# Mutations in a minibinder designed against orotate phosphoribosyltransferase

Target, orotate phosphoribosyltransferase: MESKTKEKLIKKLKEIGVVKKRRVNLKHAGISNFYVDIKKAYGEPKILDMIGKCIWKQIDKNITCVAAAGYGGIPLAAAVSGKYGLKLVLVREKPKEHGMNVWIDGYMPKKGDKVWIVDDVLTTGKSIKHIIKVIKKTDAKIFGCSVVVKRGDGQTDIPLFYILGAEDLL

Starting binder, 65 residues: NILKEAEKLARRYFGEDKLKKVIAKRKGKNVDVKFISTDGDEFKMAVPYSNLSEEDIREVRRLMQ

Modelled complex:
Amino acid sequence: MESKTKEKLIKKLKEIGVVKKRRVNLKHAGISNFYVDIKKAYGEPKILDMIGKCIWKQIDKNITCVAAAGYGGIPLAAAVSGKYGLKLVLVREKPKEHGMNVWIDGYMPKKGDKVWIVDDVLTTGKSIKHIIKVIKKTDAKIFGCSVVVKRGDGQTDIPLFYILGAEDLL
Amino acid sequence: NILKEAEKLARRYFGEDKLKKVIAKRKGKNVDVKFISTDGDEFKMAVPYSNLSEEDIREVRRLMQ
Repeated sequence: MESKTKEKLIKKLKEIGVVKKRRVNLKHAGISNFYVDIKKAYGEPKILDMIGKCIWKQIDKNITCVAAAGYGGIPLAAAVSGKYGLKLVLVREKPKEHGMNVWIDGYMPKKGDKVWIVDDVLTTGKSIKHIIKVIKKTDAKIFGCSVVVKRGDGQTDIPLFYILGAEDLL
Repeated sequence: NILKEAEKLARRYFGEDKLKKVIAKRKGKNVDVKFISTDGDEFKMAVPYSNLSEEDIREVRRLMQ
């Protein structure tokens, strides 16, 4: 991502209120307080496109599928899928009560598929760990993941790329 | 080799002659790696130690000094 593009993205995110300092009890949270709602950015077509371009530049050329879960990841995954020609794997946060594929909607990953995971924010890494667990039960291979913002001390068991860290938004 | 592939992406991102510096820092089970351009741009990743080859581990140690 070019310097001008990253700075432009940060400016736009701040203008629409994606980043806010929270008035929360620091004793309760134990951390420096700021709030990041990337989902607001998804509502702006030009901003969503900018984010998708940044994520695409991080993705290995040999990837066949993009995977995500929940409202944080699926809009981004869908934008990347549609624009760059990747199959779209939709991972459920709760299993279906009936049907063949209780955890996966959209494209079912198969042997030979190479999966990249996307999400909006990494904090604890719980969402990405869930997606990894679900996809590992298929014959596909997971190559890495991208998030828009890496926030907190969460870690993944796979390579993680990110556009913005906490320091970029303070 | 994860680090070599990441460096290729960073050079493509910045421009081939614009990569200035690579910094690595251990953070729990992961290594945070930052590629810095001559213009001050950053390309950032976090990699689990379990995903690093022996060559990658040697390079990480060199970068941490």

The target site centres on the Leu160–Tyr162 strand and the preceding loop, which includes Gln155, Asp157 and Pro159. Trp116, Phe143, Lys57–Lys61 and the N-terminal helix surround it.

All structures are computed, and each mutation's effect is inferred from the modelled interface rather than measured. Each design is compared with its parent, the best design up to that point. Mutated residues belong to the binder, and their contact partners to the target.

## Asp32Gly

Asp32, in the binder's second strand, has no assignable contacts because the starting design cannot be placed reliably on the target. Predicted affinity after Asp32Gly turns out lower. Placement remains uncertain, although glycine's flexibility may weaken the strand.

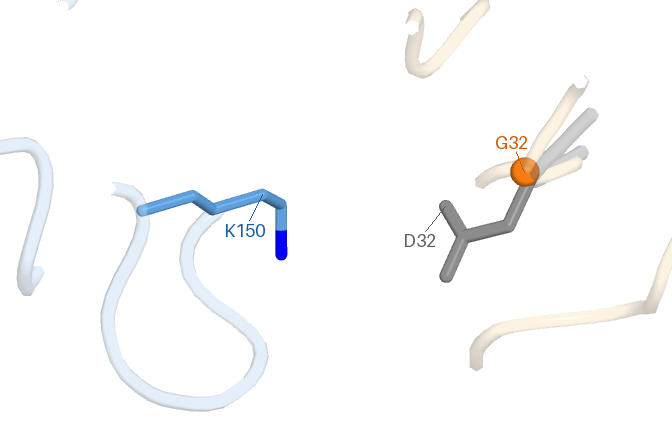
Asp32Gly near target Lys150, with the old side chain gray, the new one orange and target residues blue. Each close-up shows one of several predicted models, with close polar atoms joined by dashes; a bond that most other predictions lack is treated as absent in the text.

## Pro48Lys

Pro48 lies in the third strand, likewise without assignable contacts. Pro48Lys is predicted to favor binding greatly, and this design becomes the parent. A defined complex appears, with Lys48 against target Gln155 and salt-bridged to Asp157. Lysine plausibly suits this acidic loop, but the whole interface emerges at once, so the salt bridge need not explain the gain.

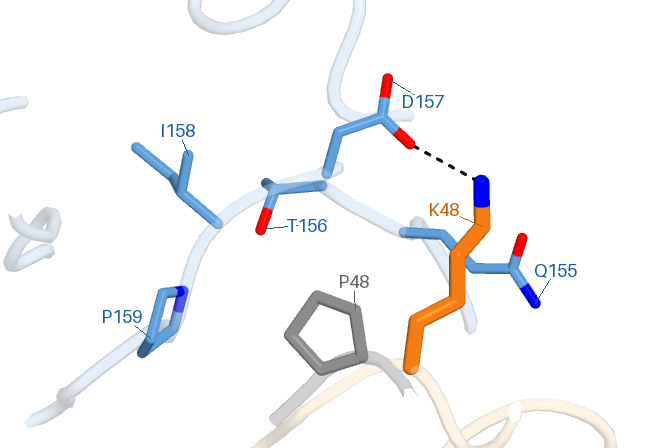
Pro48Lys beside target Gln155–Pro159.

## Asn30Glu/Lys44Arg/Met45Tyr

Asn30, in the second strand, hydrogen-bonds to the backbone of target Gly154. In the third strand, Lys44 pairs its backbone with Tyr162 and forms a salt bridge to Asp168, while Met45 rests on Phe161. For predicted binding, the combination is highly detrimental. No reliable placement survives. Tyrosine may crowd Phe161, but no mutation is tested alone.

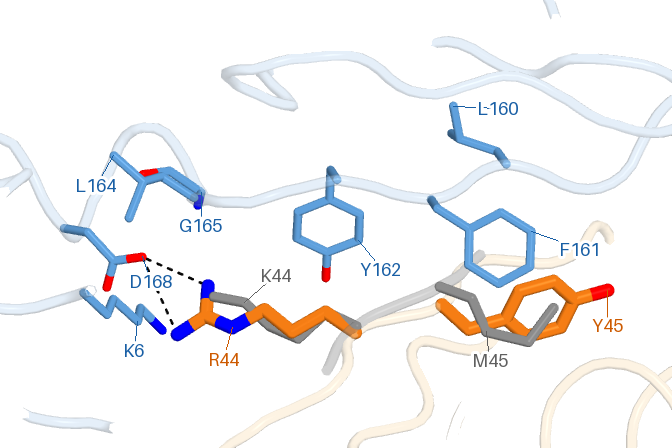
Lys44Arg and Met45Tyr with target Lys6, Leu160–Tyr162 and Asp168.

## Ala46Tyr

Ala46, in the third strand, touches target Lys150 and shares a backbone hydrogen bond with Leu160. The predicted effect of Ala46Tyr is that binding gets much weaker. Tyrosine keeps that bond and also reaches Leu122, Asp153, Thr156 and Tyr162, while binder Asn30 loses its bond to Gly154. The ring probably forces its way into a space better suited to a methyl group.

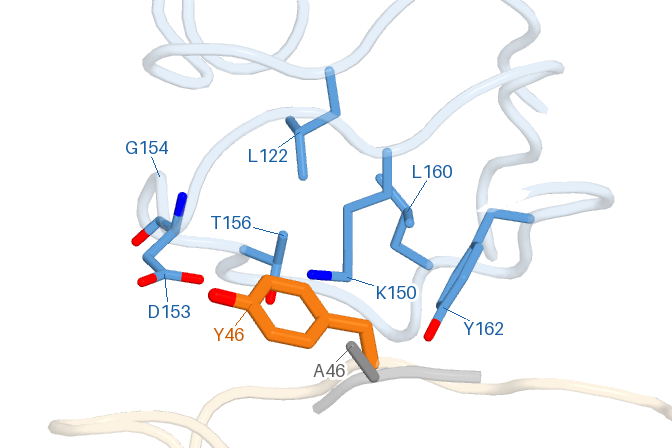
Ala46Tyr among target Leu122, Lys150, Asp153, Thr156, Leu160 and Tyr162.

## Glu5Trp

Glu5, in the first helix, sits near the like charge of target Asp60. The model suggests that Glu5Trp greatly enhances recognition, and it is carried forward. Trp5 hydrogen-bonds to Asp60 and nestles against Trp116, Phe143, Pro159 and Phe161. The indole probably helps both by covering a hydrophobic patch and by replacing repulsion with a hydrogen bond.

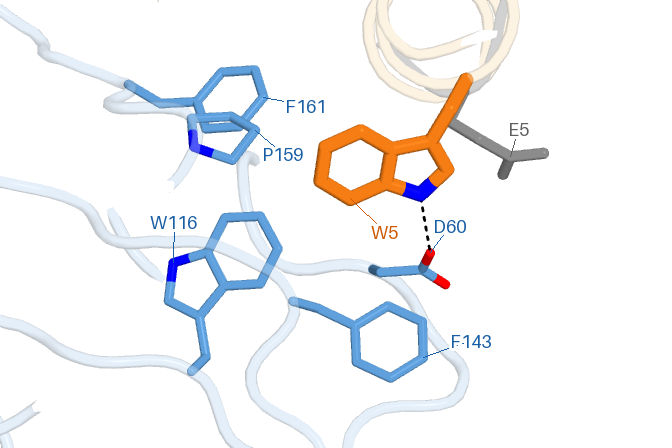
Glu5Trp with target Asp60, Trp116, Phe143, Pro159 and Phe161.

## Tyr13His/Asp41Glu/Met45Pro

Tyr13, in the first helix, leans on target Lys57 and Gln58. Asp41, in the third strand, hydrogen-bonds to the Ser3 backbone, and Met45 touches Phe161. The mutant complex is predicted to be far looser than the parent's, and it has no dependable orientation. Proline is a plausible cause, since it lacks the amide hydrogen needed for strand pairing, but its effect is not isolated.

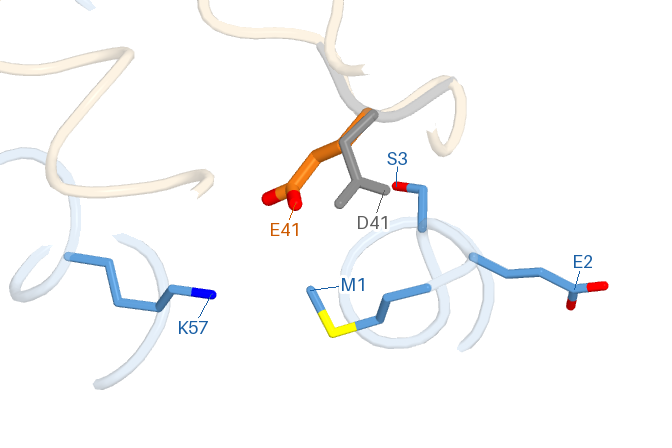
Asp41Glu near target Met1–Ser3 and Lys57, with the variant superimposed on the parent's pose.

## Lys48Ser

Lys48 contacts target Gln155 and pairs with Asp157. Predicted affinity after Lys48Ser is essentially unchanged, so lysine stays. Serine gives up the salt bridge and hydrogen-bonds to Gln155, suggesting that this parent does not depend on the charge.

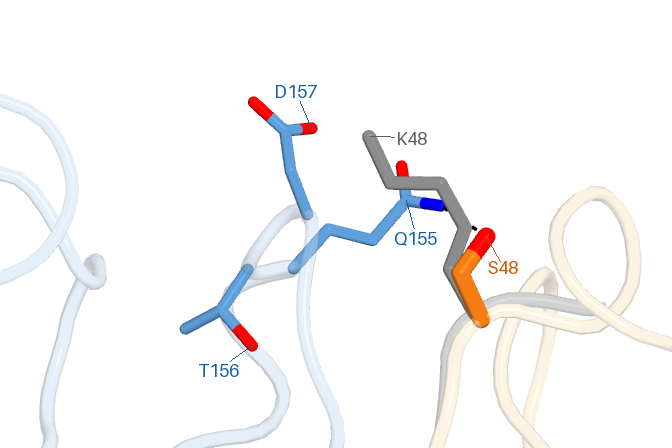
Lys48Ser beside target Gln155–Asp157.

## Asn30Leu

Asn30 hydrogen-bonds to the backbone of target Gly154. Asn30Leu has a neutral influence on modelled binding and is not retained. Leucine lies against Gln155 instead, so the hydrogen bond appears replaceable.

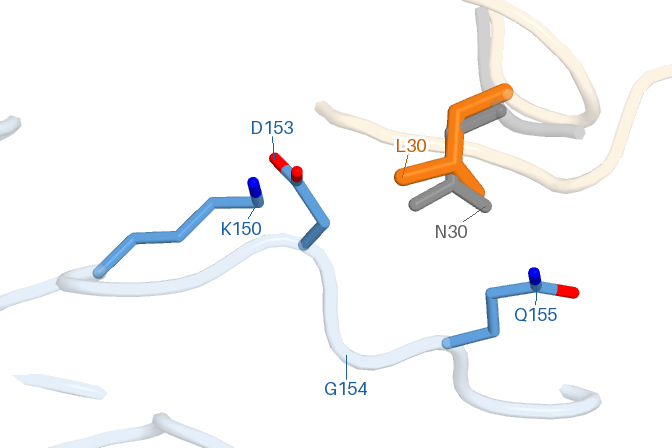
Asn30Leu near target Lys150 and Asp153–Gln155.

## Asn30Ile/Glu42Asn/Asn51Tyr

Asn30 and the loop residue Asn51 bond to the backbones of target Gly154 and Asp157, respectively. Glu42, in the third strand, forms a salt bridge with Lys6. Together the mutations are predicted to be very detrimental, and the binder's position becomes uncertain. Losing the salt bridge may matter, but the new isoleucine and tyrosine could also contribute.

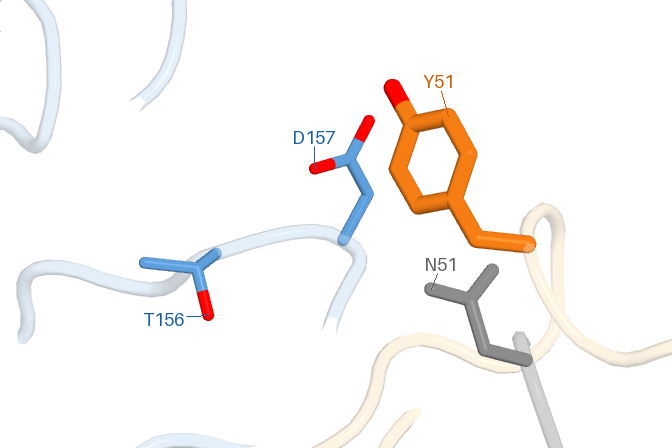
Asn51Tyr beside target Thr156 and Asp157.

## Trp5Glu/Leu9Tyr/Asn51Asp

Trp5 covers the target's aromatic patch, its helix neighbour Leu9 touches Asp60 and Phe161, and Asn51 bonds to Asp157. Binding is expected to become much weaker. The binder shifts: Glu5 and Asp51 make no lasting contact, Tyr9 reaches Phe143 and Pro159, and binder Lys44 loses its backbone pairing with Tyr162. Given its earlier benefit, removing tryptophan probably accounts for much of the loss.

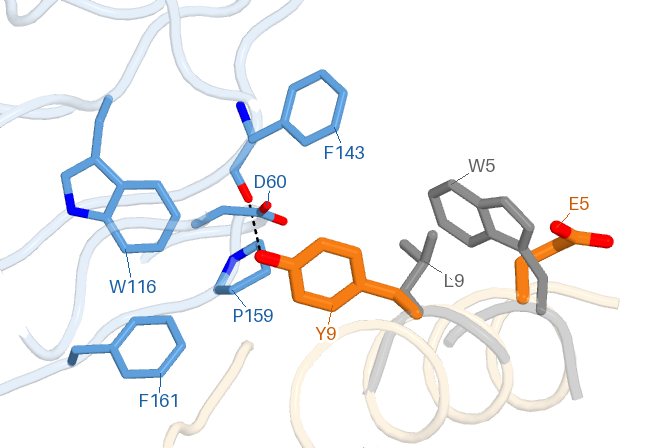
Leu9Tyr and Trp5Glu with target Asp60, Trp116, Phe143, Pro159 and Phe161, the old binder superimposed on the new pose.

## Asp39Pro/Lys44Arg/Met45Gln

Asp39, in a loop, grazes the target's N-terminus. Lys44 engages Tyr162, Ile163 and Asp168, and Met45 rests on Phe161. The model suggests that this combination severely hinders recognition. Pro39 is out of contact, Arg44 keeps most of lysine's interactions but not the Ile163 hydrogen bond, and Gln45 still meets Phe161. A polar amide may suit that ring poorly, though these modest contact changes do not establish a cause.

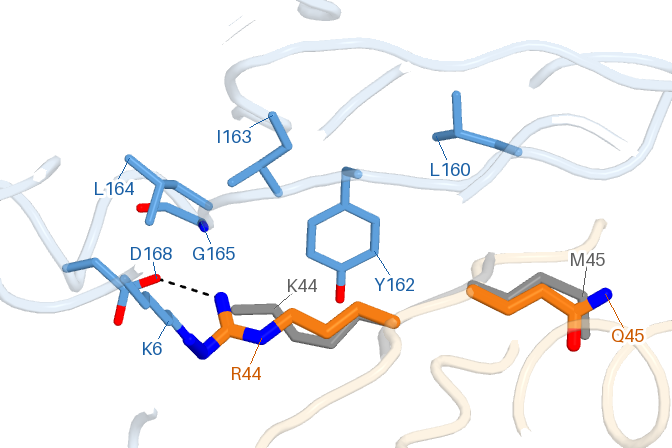
Lys44Arg and Met45Gln with target Lys6, Tyr162, Ile163 and Asp168.

## Lys48Phe

Lys48 lies along target Gln155 and pairs with Asp157. The Lys48Phe complex is expected to be looser than the parent's. Phenylalanine spreads across Gln155, Thr156 and Asp157. Since serine also forgoes the salt bridge and is tolerated, the likelier problem is a bulky nonpolar ring against a polar loop.

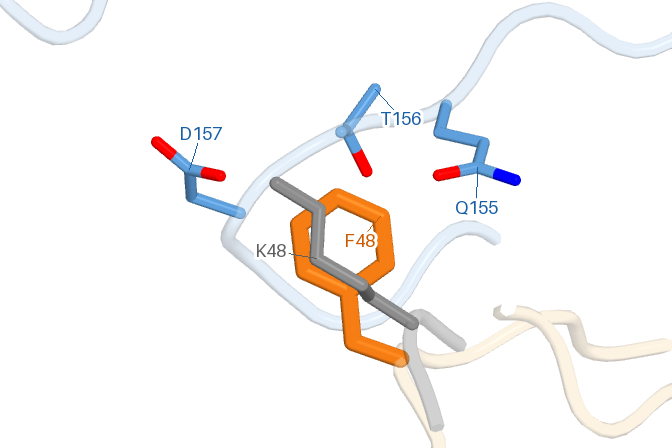
Lys48Phe against target Gln155–Asp157.

## Lys48Pro

This mutation replaces Lys48, the partner of target Gln155 and Asp157, with the starting residue. Computed affinity turns out about the same, and the parent stands. Proline touches Asp157 and Ile158. Lysine's earlier advantage therefore seems to depend on context, perhaps because Trp5 now holds the binder in place.

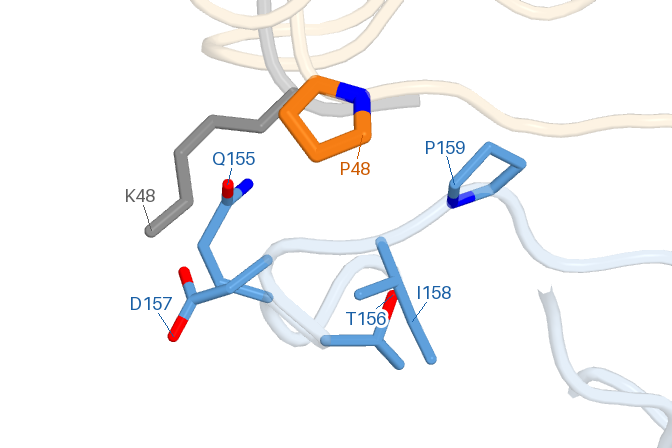
Lys48Pro beside target Gln155–Pro159.

## Ile23Val

Ile23, in the first strand, has no persistent contact with the target. Ile23Val is predicted to have a neutral influence and is not kept. Valine also stays clear of the interface, consistent with a conservative change having little effect.

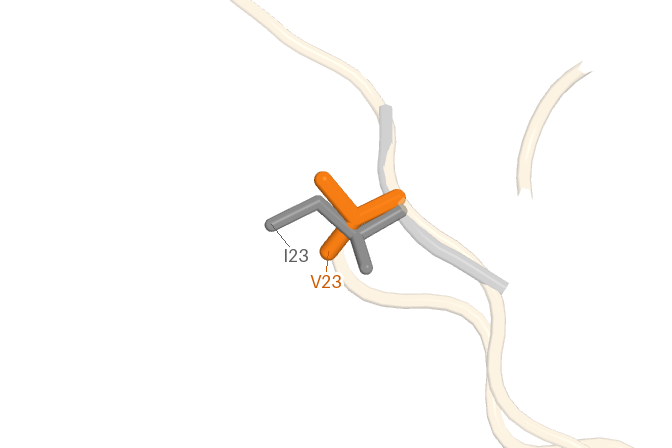
Ile23Val, with no target residue close enough to draw.

## Asn30Tyr/Asp39Leu/Asn51Leu

Asn30 and Asn51 bond to the backbones of target Gly154 and Asp157, while Asp39 skims the N-terminus. For modelled binding the combination is neutral, leaving the parent in place. Tyr30 hydrogen-bonds to Lys150 and touches Gln155, Leu39 brushes Ser3, and Leu51 settles against Asp157 and Ile158. The new contacts may simply offset the lost bonds.

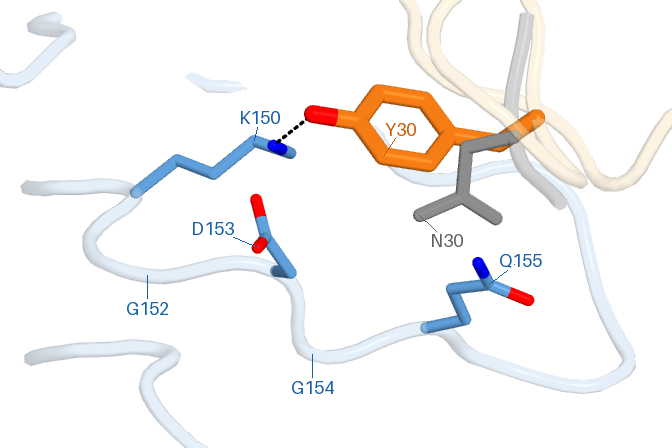
Asn30Tyr near target Lys150 and Gly152–Gln155.

## Lys29Glu/Asp39Thr/Lys44Glu

The loop residue Lys29 touches target Gln155, and Asp39 grazes the N-terminus. Lys44 sits between the like charge of Lys6 and the opposite charge of Asp168. The predicted effect of these mutations is that binding gets weaker. Glu29 hydrogen-bonds to Gln155, Thr39 loses contact, and Glu44 pairs with Lys6 but lies near Asp168. Charge reversal may only exchange one repulsion for another, though the loss cannot be assigned to it alone.

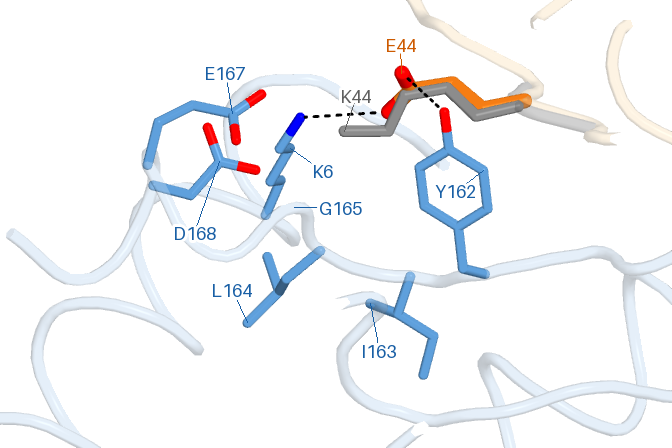
Lys44Glu with target Lys6, Tyr162, Glu167 and Asp168.

## Ile2Val

Ile2, in the first helix, lightly touches target Pro159. The model suggests that Ile2Val does not affect recognition, so isoleucine remains. Valine rests against Pro159, and either branched hydrophobic residue seems adequate.

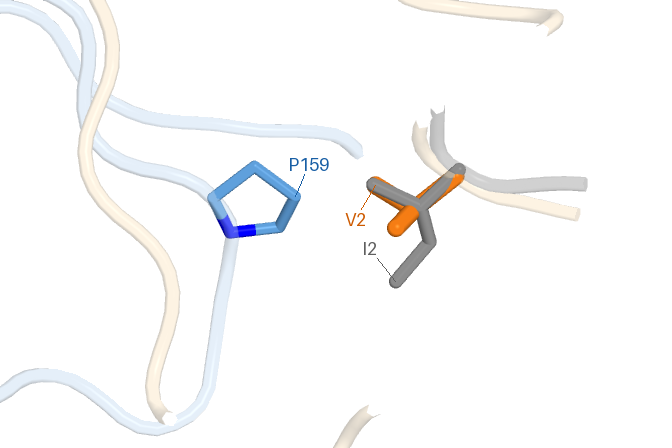
Ile2Val beside target Pro159.

## Asp41Glu/Lys44Leu/Asn51Leu

Asp41 and Asn51 bond to the backbones of target Ser3 and Asp157, and Lys44 lies on Tyr162 between Lys6 and Asp168. The mutant complex is predicted to be tighter than the parent's, and all three mutations are kept. Glu41 only brushes Ser3, while Leu51 meets Asp157 and Ile158. Leu44 preserves the backbone pairing and side-chain contact with Tyr162, shedding both the salt bridge and the repulsion. An uncharged residue may suit these mixed charges, but no mutation can be credited individually.

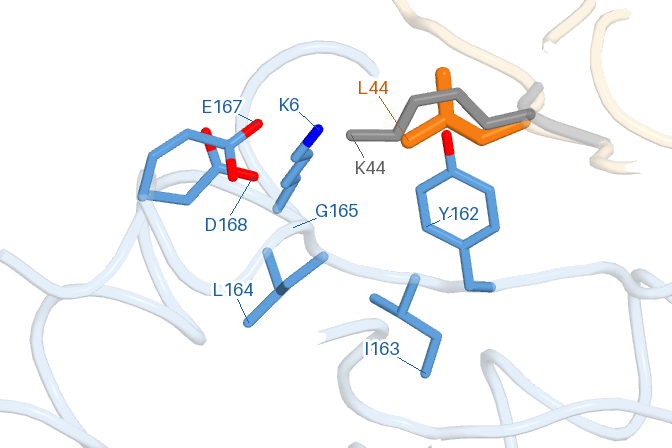
Lys44Leu with target Lys6, Tyr162, Glu167 and Asp168.

## Final design

The best design overall carries Glu5Trp/Asp41Glu/Lys44Leu/Pro48Lys/Asn51Leu. Its interface is modelled with confidence, and it is predicted to bind far better than the start.

Final binder: NILKWAEKLARRYFGEDKLKKVIAKRKGKNVDVKFISTDGEEFLMAVKYSLLSEEDIREVRRLMQ

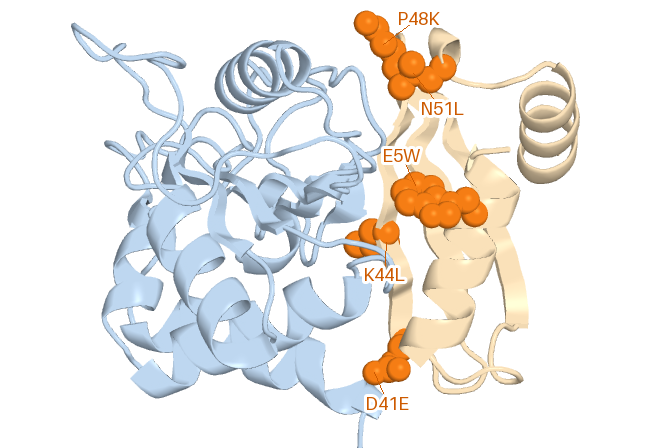
The final complex, with the target pale blue, the binder pale orange and side chains that differ from the start as orange spheres.

## What the target wants from a binder

The predictions favor a binder that pairs a strand with the target's Leu160–Tyr162 backbone, through binder positions 44 and 46, and covers the neighbouring hydrophobic patch. Tryptophan at binder position 5 is the best-supported side chain, meeting target Trp116, Phe143, Pro159 and Phe161 while hydrogen-bonding to Asp60. Binder Ala6, Leu9, Phe43 and Met45 complete the nonpolar surface around target Phe161. Every design that replaces Met45 fares far worse, although always alongside other mutations.

Binder position 46 appears to need a small residue. Leucines at 44 and 51 belong to a favorable combination, and binder Glu42 retains its salt bridge to target Lys6. Position 48 accepts lysine, serine or proline once Trp5 is present, and position 30 tolerates leucine as well as asparagine.

The predictions disfavor an acid at binder position 5, near target Asp60, and aromatic rings at 46 or 48, where additional contacts accompany weaker modelled binding.